Nanobody mutations against a bacterial nitroreductase domain

The surface this nanobody covers on its target, a bacterial nitroreductase domain-containing protein, is made mostly of loops, with a few helical residues. One part is rich in arginine and lysine, while another mixes aromatic side chains with glutamates. All structures and effects described here come from a structure prediction model, so real binding may differ.

Target sequence: MNVSDAIRLKRAIRQFKDIPLPDDVVAAILNAGRRAQSSKNTQPWHFIAIRDKVVLQSLAECGPWAGHLVGAALGVALVSEDPSQRFQILFDLGQAAAYMQLAAWELGVGTCPATIYEPDRARQVLGFPPELQLRFALSFGYPLEEDRLTTPPMKGGRRTFDEVVHWDKW

Starting nanobody: QVQLQESGGGLVQAGGSLRLSCAASGSTSSIDGMGWYRQAPGKEREFVAAINDVGITFYADSVKGRFTISRDNAKNTVYLQMNSLKPEDTAVYYCAVATQDDDDDPYWGQGTQVTVSS

Modelled complex:
Amino acid sequence: MNVSDAIRLKRAIRQFKDIPLPDDVVAAILNAGRRAQSSKNTQPWHFIAIRDKVVLQSLAECGPWAGHLVGAALGVALVSEDPSQRFQILFDLGQAAAYMQLAAWELGVGTCPATIYEPDRARQVLGFPPELQLRFALSFGYPLEEDRLTTPPMKGGRRTFDEVVHWDKW
Amino acid sequence: QVQLQESGGGLVQAGGSLRLSCAASGSTSSIDGMGWYRQAPGKEREFVAAINDVGITFYADSVKGRFTISRDNAKNTVYLQMNSLKPEDTAVYYCAVATQDDDDDPYWGQGTQVTVSS
């Protein structure tokens, strides 16, 4: 699958097969995030890679929409300095997350972002230091329905090109 | 597919109370979280409150202490008890239900109007 196809087809996958990801697949996903560009090359991210089902279940309880982590083969928590201190951190984390998701999609691995609504609870689950923060995690796994990697979304499409693109000015 | 039926909106004076309900029907076995968003005219839809399948609750700072979310898992119904209402709470309130479906959008209700007069 090339980059253009991955961008066109990529969507949230929330239902996964109960099959572990091979170590080389996990490494490829994490390395894609590590290679993302960042403001002044600060690389503000730390990735906590989670395969333990008990830890995934506990992390899923840290947000109302994070239930897809329970069935994932891999969770990745994107830990950084508190983004409220420097807004570029969110942009940088978003690029790392996008690289991981596209790399996963190329490898036949489904993925979905999860918002962490209870970061203090997530710190208790994952053990990251009190000066660091967690707002987002990603789930990864082989899709329960394999054709979901190649089938366009049924809903949750995108606004048209002319609605979102503004030339030279607003 | 999940279908959502909202009720309980209306007109109320500042300081008053309302209770919103949202019943889910259809393919409800895949429901994860249930919650509420609201949208005032000319503003983006904003998070209000949510409750997961084991009863853990989440609130926006603007409603914390005034609103209480609960759910009845046997009826697949989520409730929002809104106390000490303020004119700034005036909005269309939308039920939101997350499922294990692989689409980008959650399921949304049609919305119920809450109007708080001063």

Numbering is sequential along each chain and follows no antibody scheme. Every mutation is in the nanobody, and each mutant is built on and compared with the reference, the best design up to that point.

At the start, a run of CDR3 aspartates, Asp101 to Asp105, lies along the target's basic loops. CDR2 covers the target stretch from Glu61 to Trp65, and framework residues Tyr37 and Phe47 meet target Trp65 and Tyr117, respectively.

The Asp103→Leu, Asp105→Trp mutant is expected to bind far more weakly than the reference. Asp103 forms a salt bridge with target Arg148 and a backbone hydrogen bond to target Arg14, while Asp105 rests on target Gly156. The mutant cannot be placed reliably. Trading two negative charges for hydrophobic groups probably suits this basic surface poorly, though their effects cannot be separated.

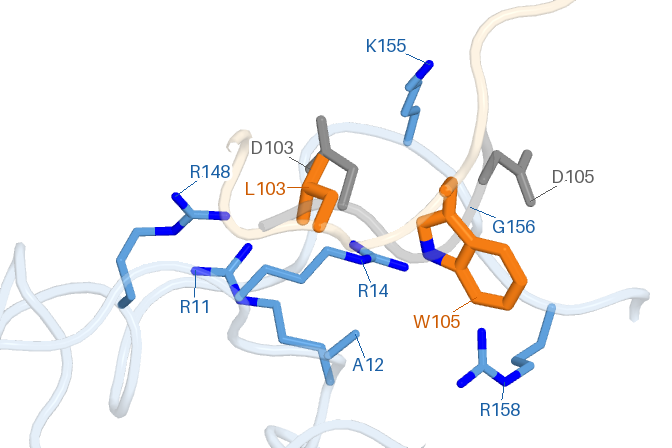
Asp103→Leu and Asp105→Trp overlaid on the reference pose near target Arg14, Arg148 and Gly156, with old side chains gray, new ones orange and target residues blue. Only one of the repeated predictions is pictured each time, with dashes for its possible hydrogen bonds; the text follows the consensus of the predictions, so the two can differ.

According to the prediction, Phe58→Trp with Asp105→Asn binds much worse than the reference. Phe58 in CDR2 lies against target Cys62, Gly63, Pro64, Tyr117 and Glu118, and no dependable pose emerges for the mutant. The larger indole may not fit there, but the charge lost from CDR3 could also matter.

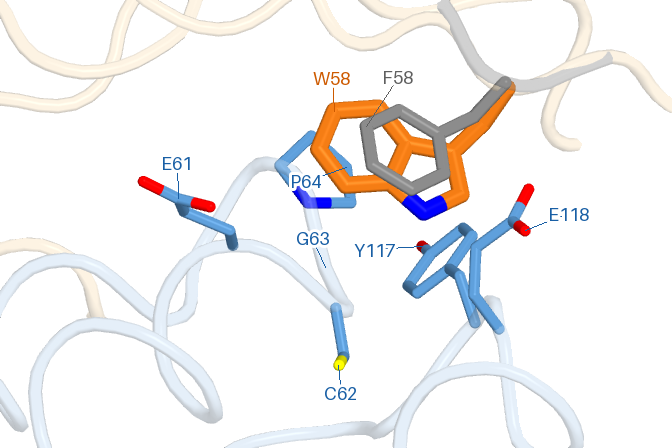
Phe58→Trp overlaid on the reference pose, with target Glu61 to Pro64, Tyr117 and Glu118.

When Asn52→Tyr and Tyr107→Phe are introduced, predicted binding is greatly weakened. Asn52 in CDR2 only grazes target Glu61 and Pro64, and Tyr107 in CDR3 hardly reaches target Lys155. Such light contacts do not explain why the model can no longer settle on a binding mode.

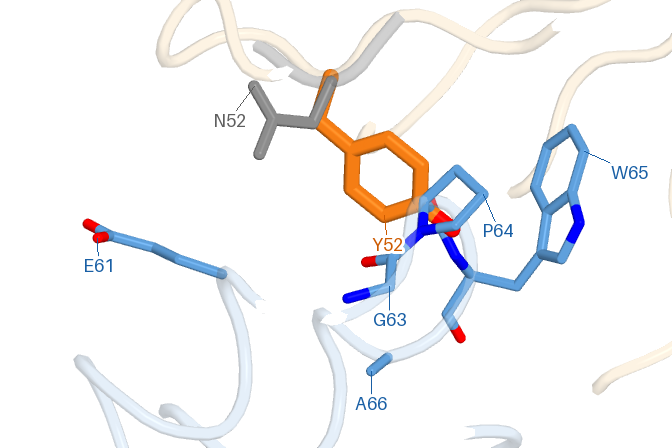
Asn52→Tyr overlaid on the reference pose beside target Glu61, Pro64 and Trp65.

For Gln100→Leu, the computed outcome is positive for binding. Gln100 in CDR3 touches target Gln15 and hydrogen-bonds to it through its own backbone. Leucine keeps both interactions and also reaches target Gly67 and His68, suggesting that a nonpolar side chain fills this spot better than an amide. This mutant becomes the reference.

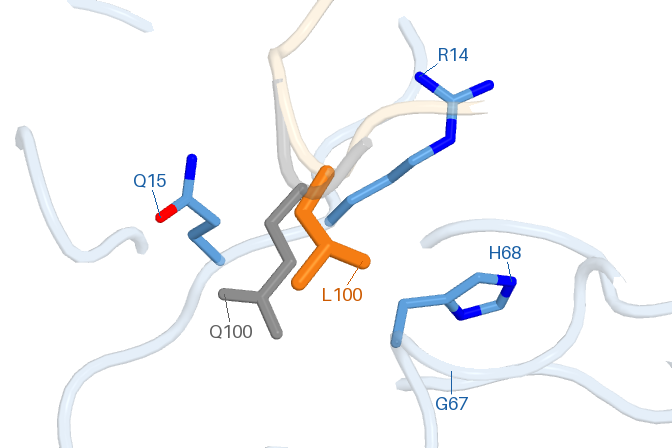
Gln100→Leu among target Arg14, Gln15, Gly67 and His68.

The Val54→Thr mutant is expected to bind more strongly than the reference. Neither residue holds a steady target contact from this CDR2 position, although a backbone hydrogen bond appears between nanobody Asp104 and target Lys155. The local contacts leave the gain unexplained. Thr54 is carried forward.

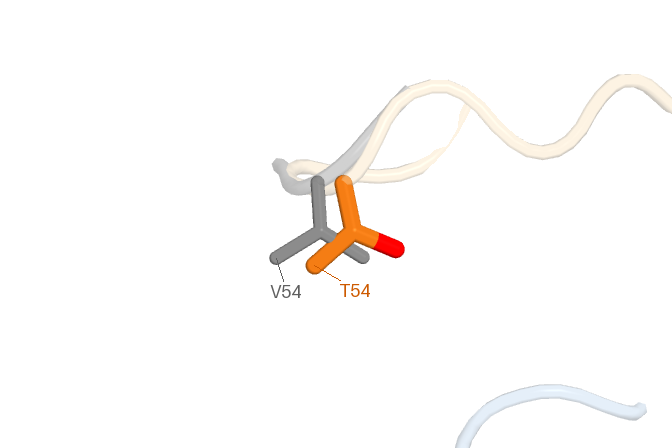
Val54→Thr, with no target residue close enough to be drawn.

With Asp32→Gly and Asp104→Trp, the model predicts far worse binding. Asp32 in CDR1 hydrogen-bonds to the backbone of target Gly67, and Asp104 pairs with target Arg158 while hydrogen-bonding to the backbone of target Gly157. Neither replacement offers a carboxylate, and the mutant's placement is uncertain. Tryptophan's bulk or glycine's flexibility may add to the cost.

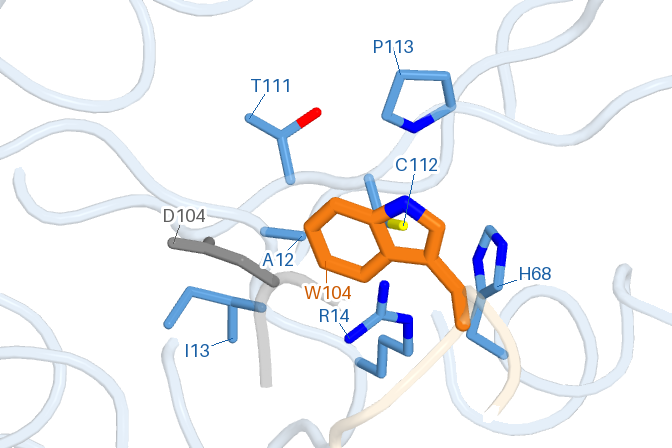
Asp104→Trp overlaid on the reference pose near target Ala12, Arg14, His68 and Pro113.

Introducing Ile56→Arg and Asp101→Ser improves modelled binding. In CDR2, Ile56 simply leans on target Glu61, whereas arginine also hydrogen-bonds to that residue's backbone and forms a salt bridge with target Glu118, despite lying near the like charge of target Arg121. Ser101 preserves the backbone hydrogen bond to target Arg14. Nanobody Asn52 and Thr54 gain hydrogen bonds to target Glu61, while Leu100 loses its own to target Gln15. A better polar match around the glutamates is a plausible cause, though neither mutation is tested alone. Both enter the reference.

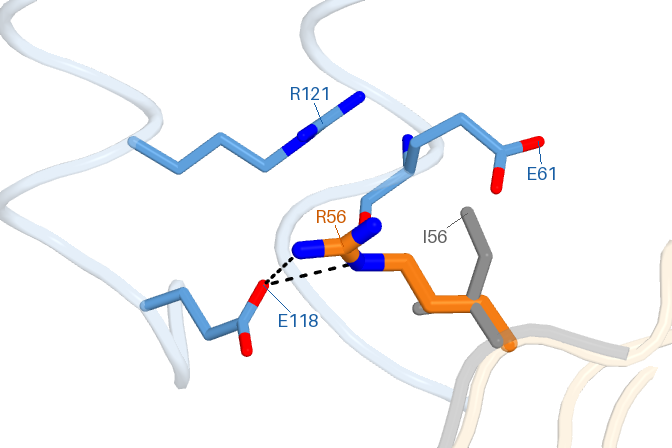
Ile56→Arg with target Glu61, Glu118 and Arg121.

Pro106→Phe is computed to be negative for binding. The ring reaches target Trp65, but the backbone hydrogen bond from this CDR3 position to target Lys155 disappears, as do Asp103's hydrogen bonds to target Arg14 and Lys155. New salt bridges from nanobody Asp104 and Asp105 apparently do not make up for the rearranged loop.

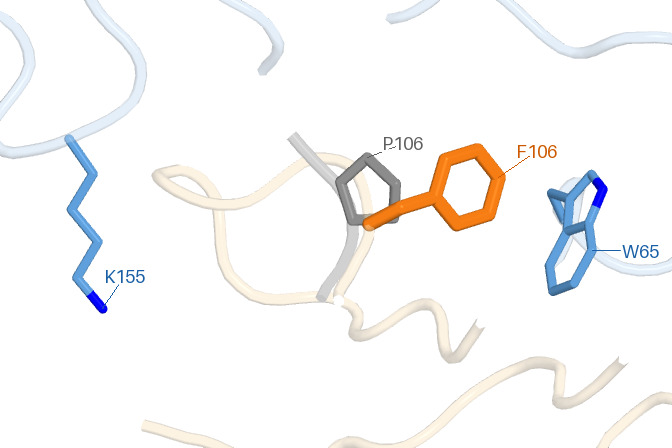
Pro106→Phe with target Trp65 and Lys155.

The Asp104→Leu mutant is predicted to show much weaker binding. The salt bridge to target Arg158 gives way to a backbone hydrogen bond with target Arg14, and the neighboring Asp103 and Asp105 both lose hydrogen bonds to target Lys155. The cost may therefore reflect a shifted loop as well as the missing charge.

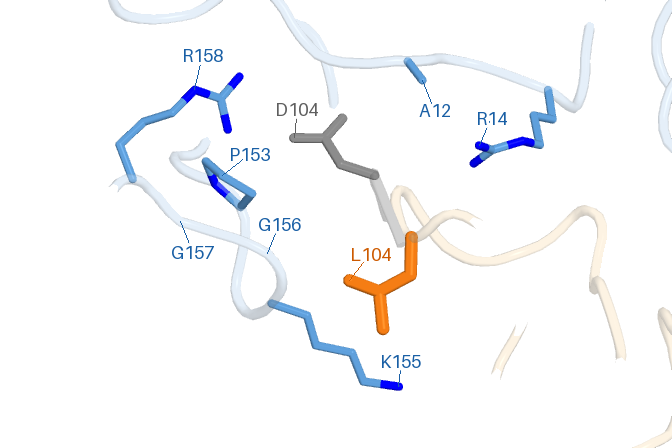
Asp104→Leu near target Arg14, Lys155 and Arg158.

According to the prediction, Leu100→Gln with Asp104→Tyr binds far worse than the reference. Restoring glutamine gives up contact with target Arg14 and His68. Tyr104 lies against target Pro113 instead of pairing with target Arg158, and its neighbors again lose their hold on target Lys155. Both mutations probably contribute, given the earlier single changes at these positions.

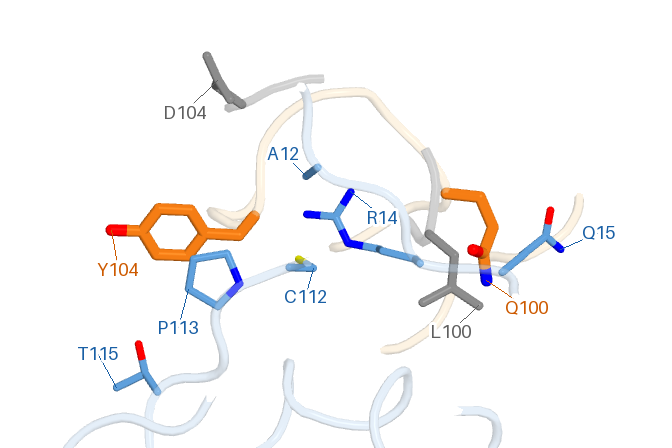
Leu100→Gln and Asp104→Tyr, with the reference overlaid on the mutant's pose, near target Arg14, Gln15 and Pro113.

When Asp32→Ile, Ala98→Ser and Pro106→Phe go in together, predicted binding improves. Ile32 replaces a hydrogen bond to target Gly67 with nonpolar contact. Ser98 stays against target Trp65, where Phe106 and framework Tyr37 now pack too, and nanobody Leu100 and Asp102 gain hydrogen bonds to target Gln15. Pro106→Phe is unfavorable alone, so its effect may depend on its companions, or they may outweigh it. All three are carried forward.

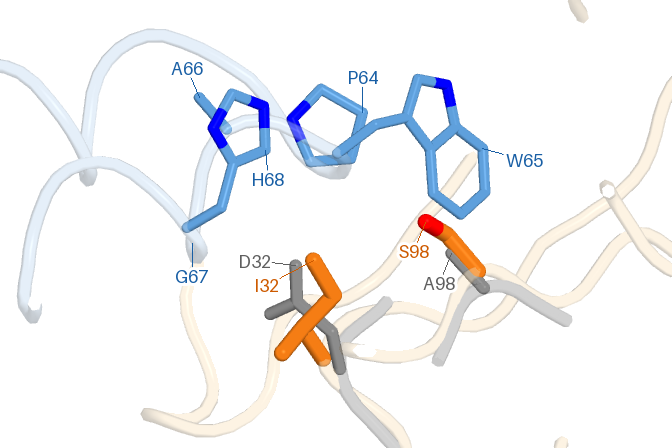
Asp32→Ile and Ala98→Ser beside target Trp65, Gly67 and His68.

For Gly35→Leu with Phe58→Tyr, the computed outcome is strongly negative. Gly35 in CDR1 just brushes target Trp65, while Phe58 fits against target Glu61 to Pro64 and Glu118. The mutant yields no trustworthy pose. Leucine may crowd the tryptophan, or the added hydroxyl may not be accommodated.

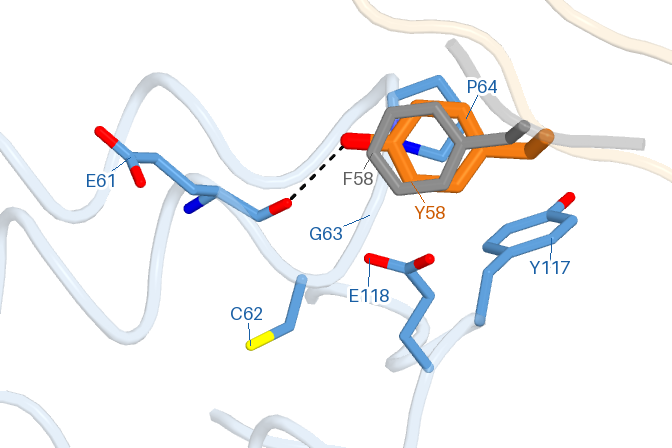
Phe58→Tyr with target Glu61 to Pro64, Tyr117 and Glu118.

The Thr54→Tyr, Asp102→Tyr, Asp103→Gln mutant is expected to bind far more weakly. Tyr54 touches target Gln57 and Glu61 but loses threonine's hydrogen bond. Tyr102 reaches target Pro152 and Pro153, giving up the salt bridge to target Arg148 and hydrogen bonds to the backbone of target Arg14 and Gln15. Gln103 also loses the bond to target Arg14, while gaining one to target Met154. The new contacts seem a poor exchange for these polar anchors.

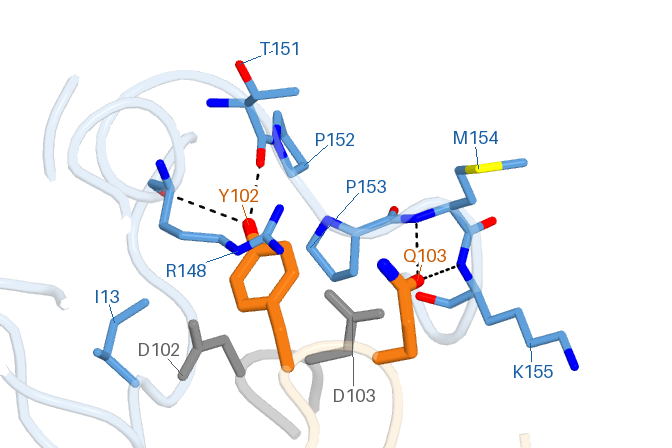
Asp102→Tyr and Asp103→Gln near target Ile13, Arg148 and Pro152 to Lys155.

With Ala50→Leu and Asp103→Leu, the prediction is for much worse binding. Ala50 in CDR2 sits against target Pro64 and Trp65, where a larger group may not fit. Leucine at 103 cannot reproduce aspartate's side-chain hydrogen bond to the backbone of target Lys155. Either could explain why no convincing complex is found.

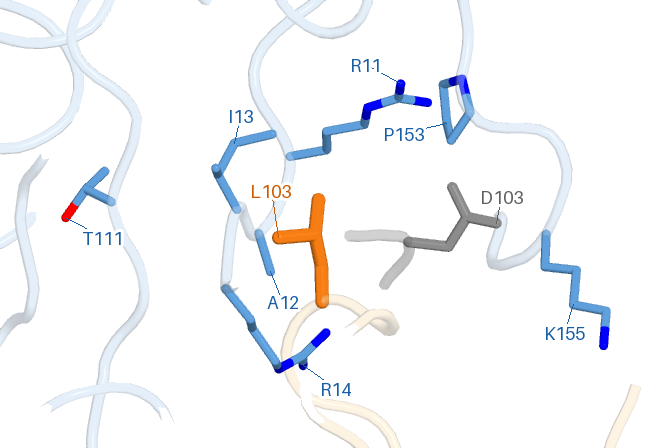
Asp103→Leu overlaid on the reference pose near target Arg11, Arg14 and Lys155.

Introducing Asp103→Pro weakens modelled binding. Proline makes only glancing contacts and loses the hydrogen bonds to target Arg14 and Lys155, while nanobody Leu100 and Asp102 lose theirs to target Gln15, and Asp102 also lets go of target Arg14. Lacking both a carboxylate and a backbone NH, proline probably disrupts the bonding of the whole segment.

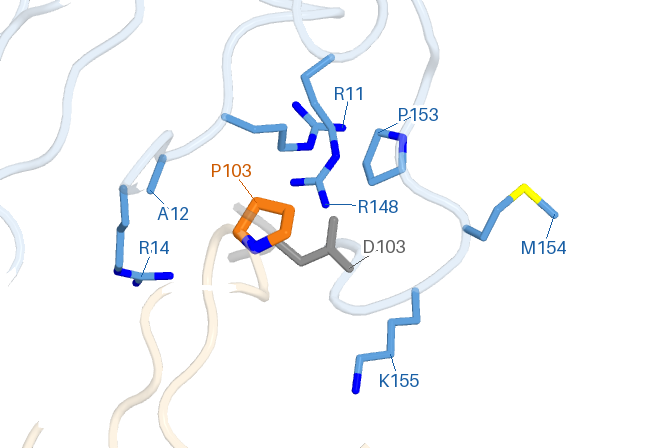
Asp103→Pro near target Arg14, Arg148 and Lys155.

The combination of Gly35→Pro, Phe58→Thr and Ser98→Thr is computed to be strongly negative for binding. Threonine at 58 removes the ring that covers target Glu61 to Pro64, and the other mutations add bulk beside target Trp65. With no reliable pose to inspect, the loss cannot be assigned to any one of them.

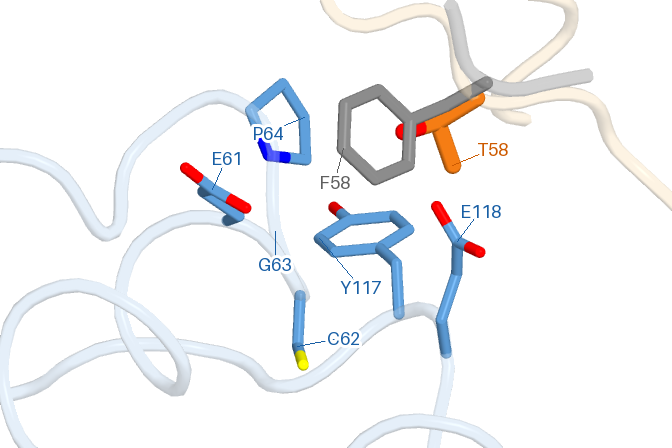
Phe58→Thr with target Glu61 to Pro64, Tyr117 and Glu118.

The Ser98→Gly, Asp104→Ile, Phe106→Leu mutant is expected to bind about as well as the reference. Gly98 largely withdraws from target Trp65, but Leu106 stays on it and nanobody Ile32 and Ala96 join in. Ile104 rests on target Lys155 and loses the salt bridge to target Arg158, while nanobody Asp105 gains one to target Arg14. These exchanges may cancel, so Asp104 is evidently not indispensable in every background. The reference is unchanged.

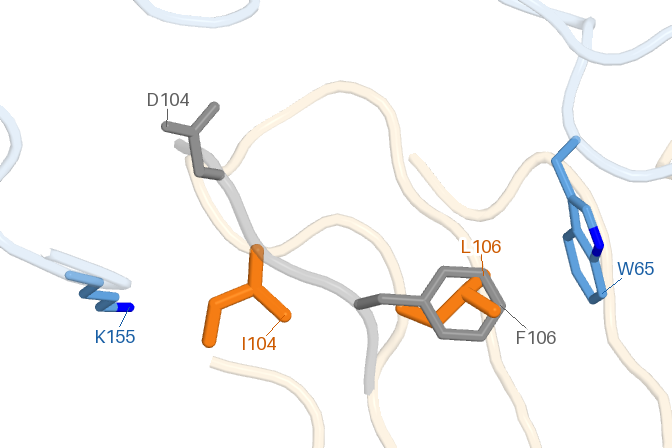
Asp104→Ile and Phe106→Leu, with the reference overlaid on the mutant's pose, near target Trp65 and Lys155.

The best design overall carries Asp32→Ile, Val54→Thr, Ile56→Arg, Ala98→Ser, Gln100→Leu, Asp101→Ser and Pro106→Phe. It is predicted to bind far better than the starting nanobody, with a confidently modelled interface.

Final nanobody: QVQLQESGGGLVQAGGSLRLSCAASGSTSSIIGMGWYRQAPGKEREFVAAINDTGRTFYADSVKGRFTISRDNAKNTVYLQMNSLKPEDTAVYYCAVSTLSDDDDFYWGQGTQVTVSS

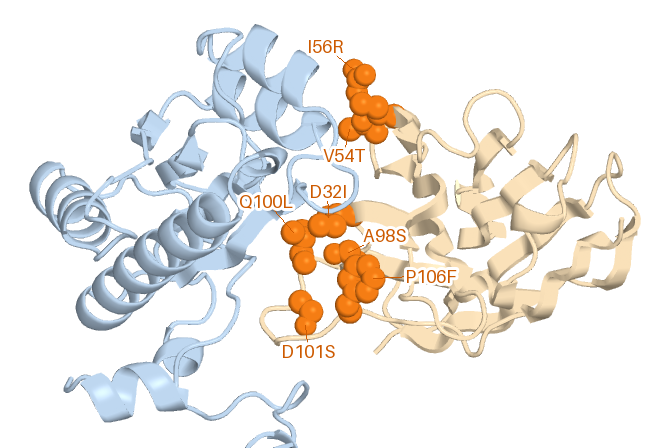
The whole final complex, with the target pale blue, the nanobody pale orange and side chains that differ from the start as orange spheres.

Against the target's basic loops, the predictions favor an acidic CDR3 that also hydrogen-bonds with Arg14, Gln15 and Lys155. Nanobody Asp102 pairs with target Arg148, Asp103 links target Arg14 and Lys155, and Asp104 pairs with target Arg158. Hydrophobic or aromatic replacements for these aspartates are best avoided, as is proline at 103; isoleucine at 104 is tolerated only in one combination. Position 101 binds through its backbone and accepts serine, while position 100 favors leucine reaching toward target His68.

Around target Trp65, the predictions favor nanobody Tyr37, small residues at 35, 50 and 98, and Phe106 when accompanied by Ile32 and Ser98. Toward target Glu61 and Glu118, they favor polar Asn52 and Thr54 with a long, basic Arg56, although the arginine's salt bridge is absent from the final model. Phe58 over target Pro64 is worth keeping: every mutant that replaces it, or enlarges position 35, 50 or 52, is predicted to bind far worse, though each also carries other mutations.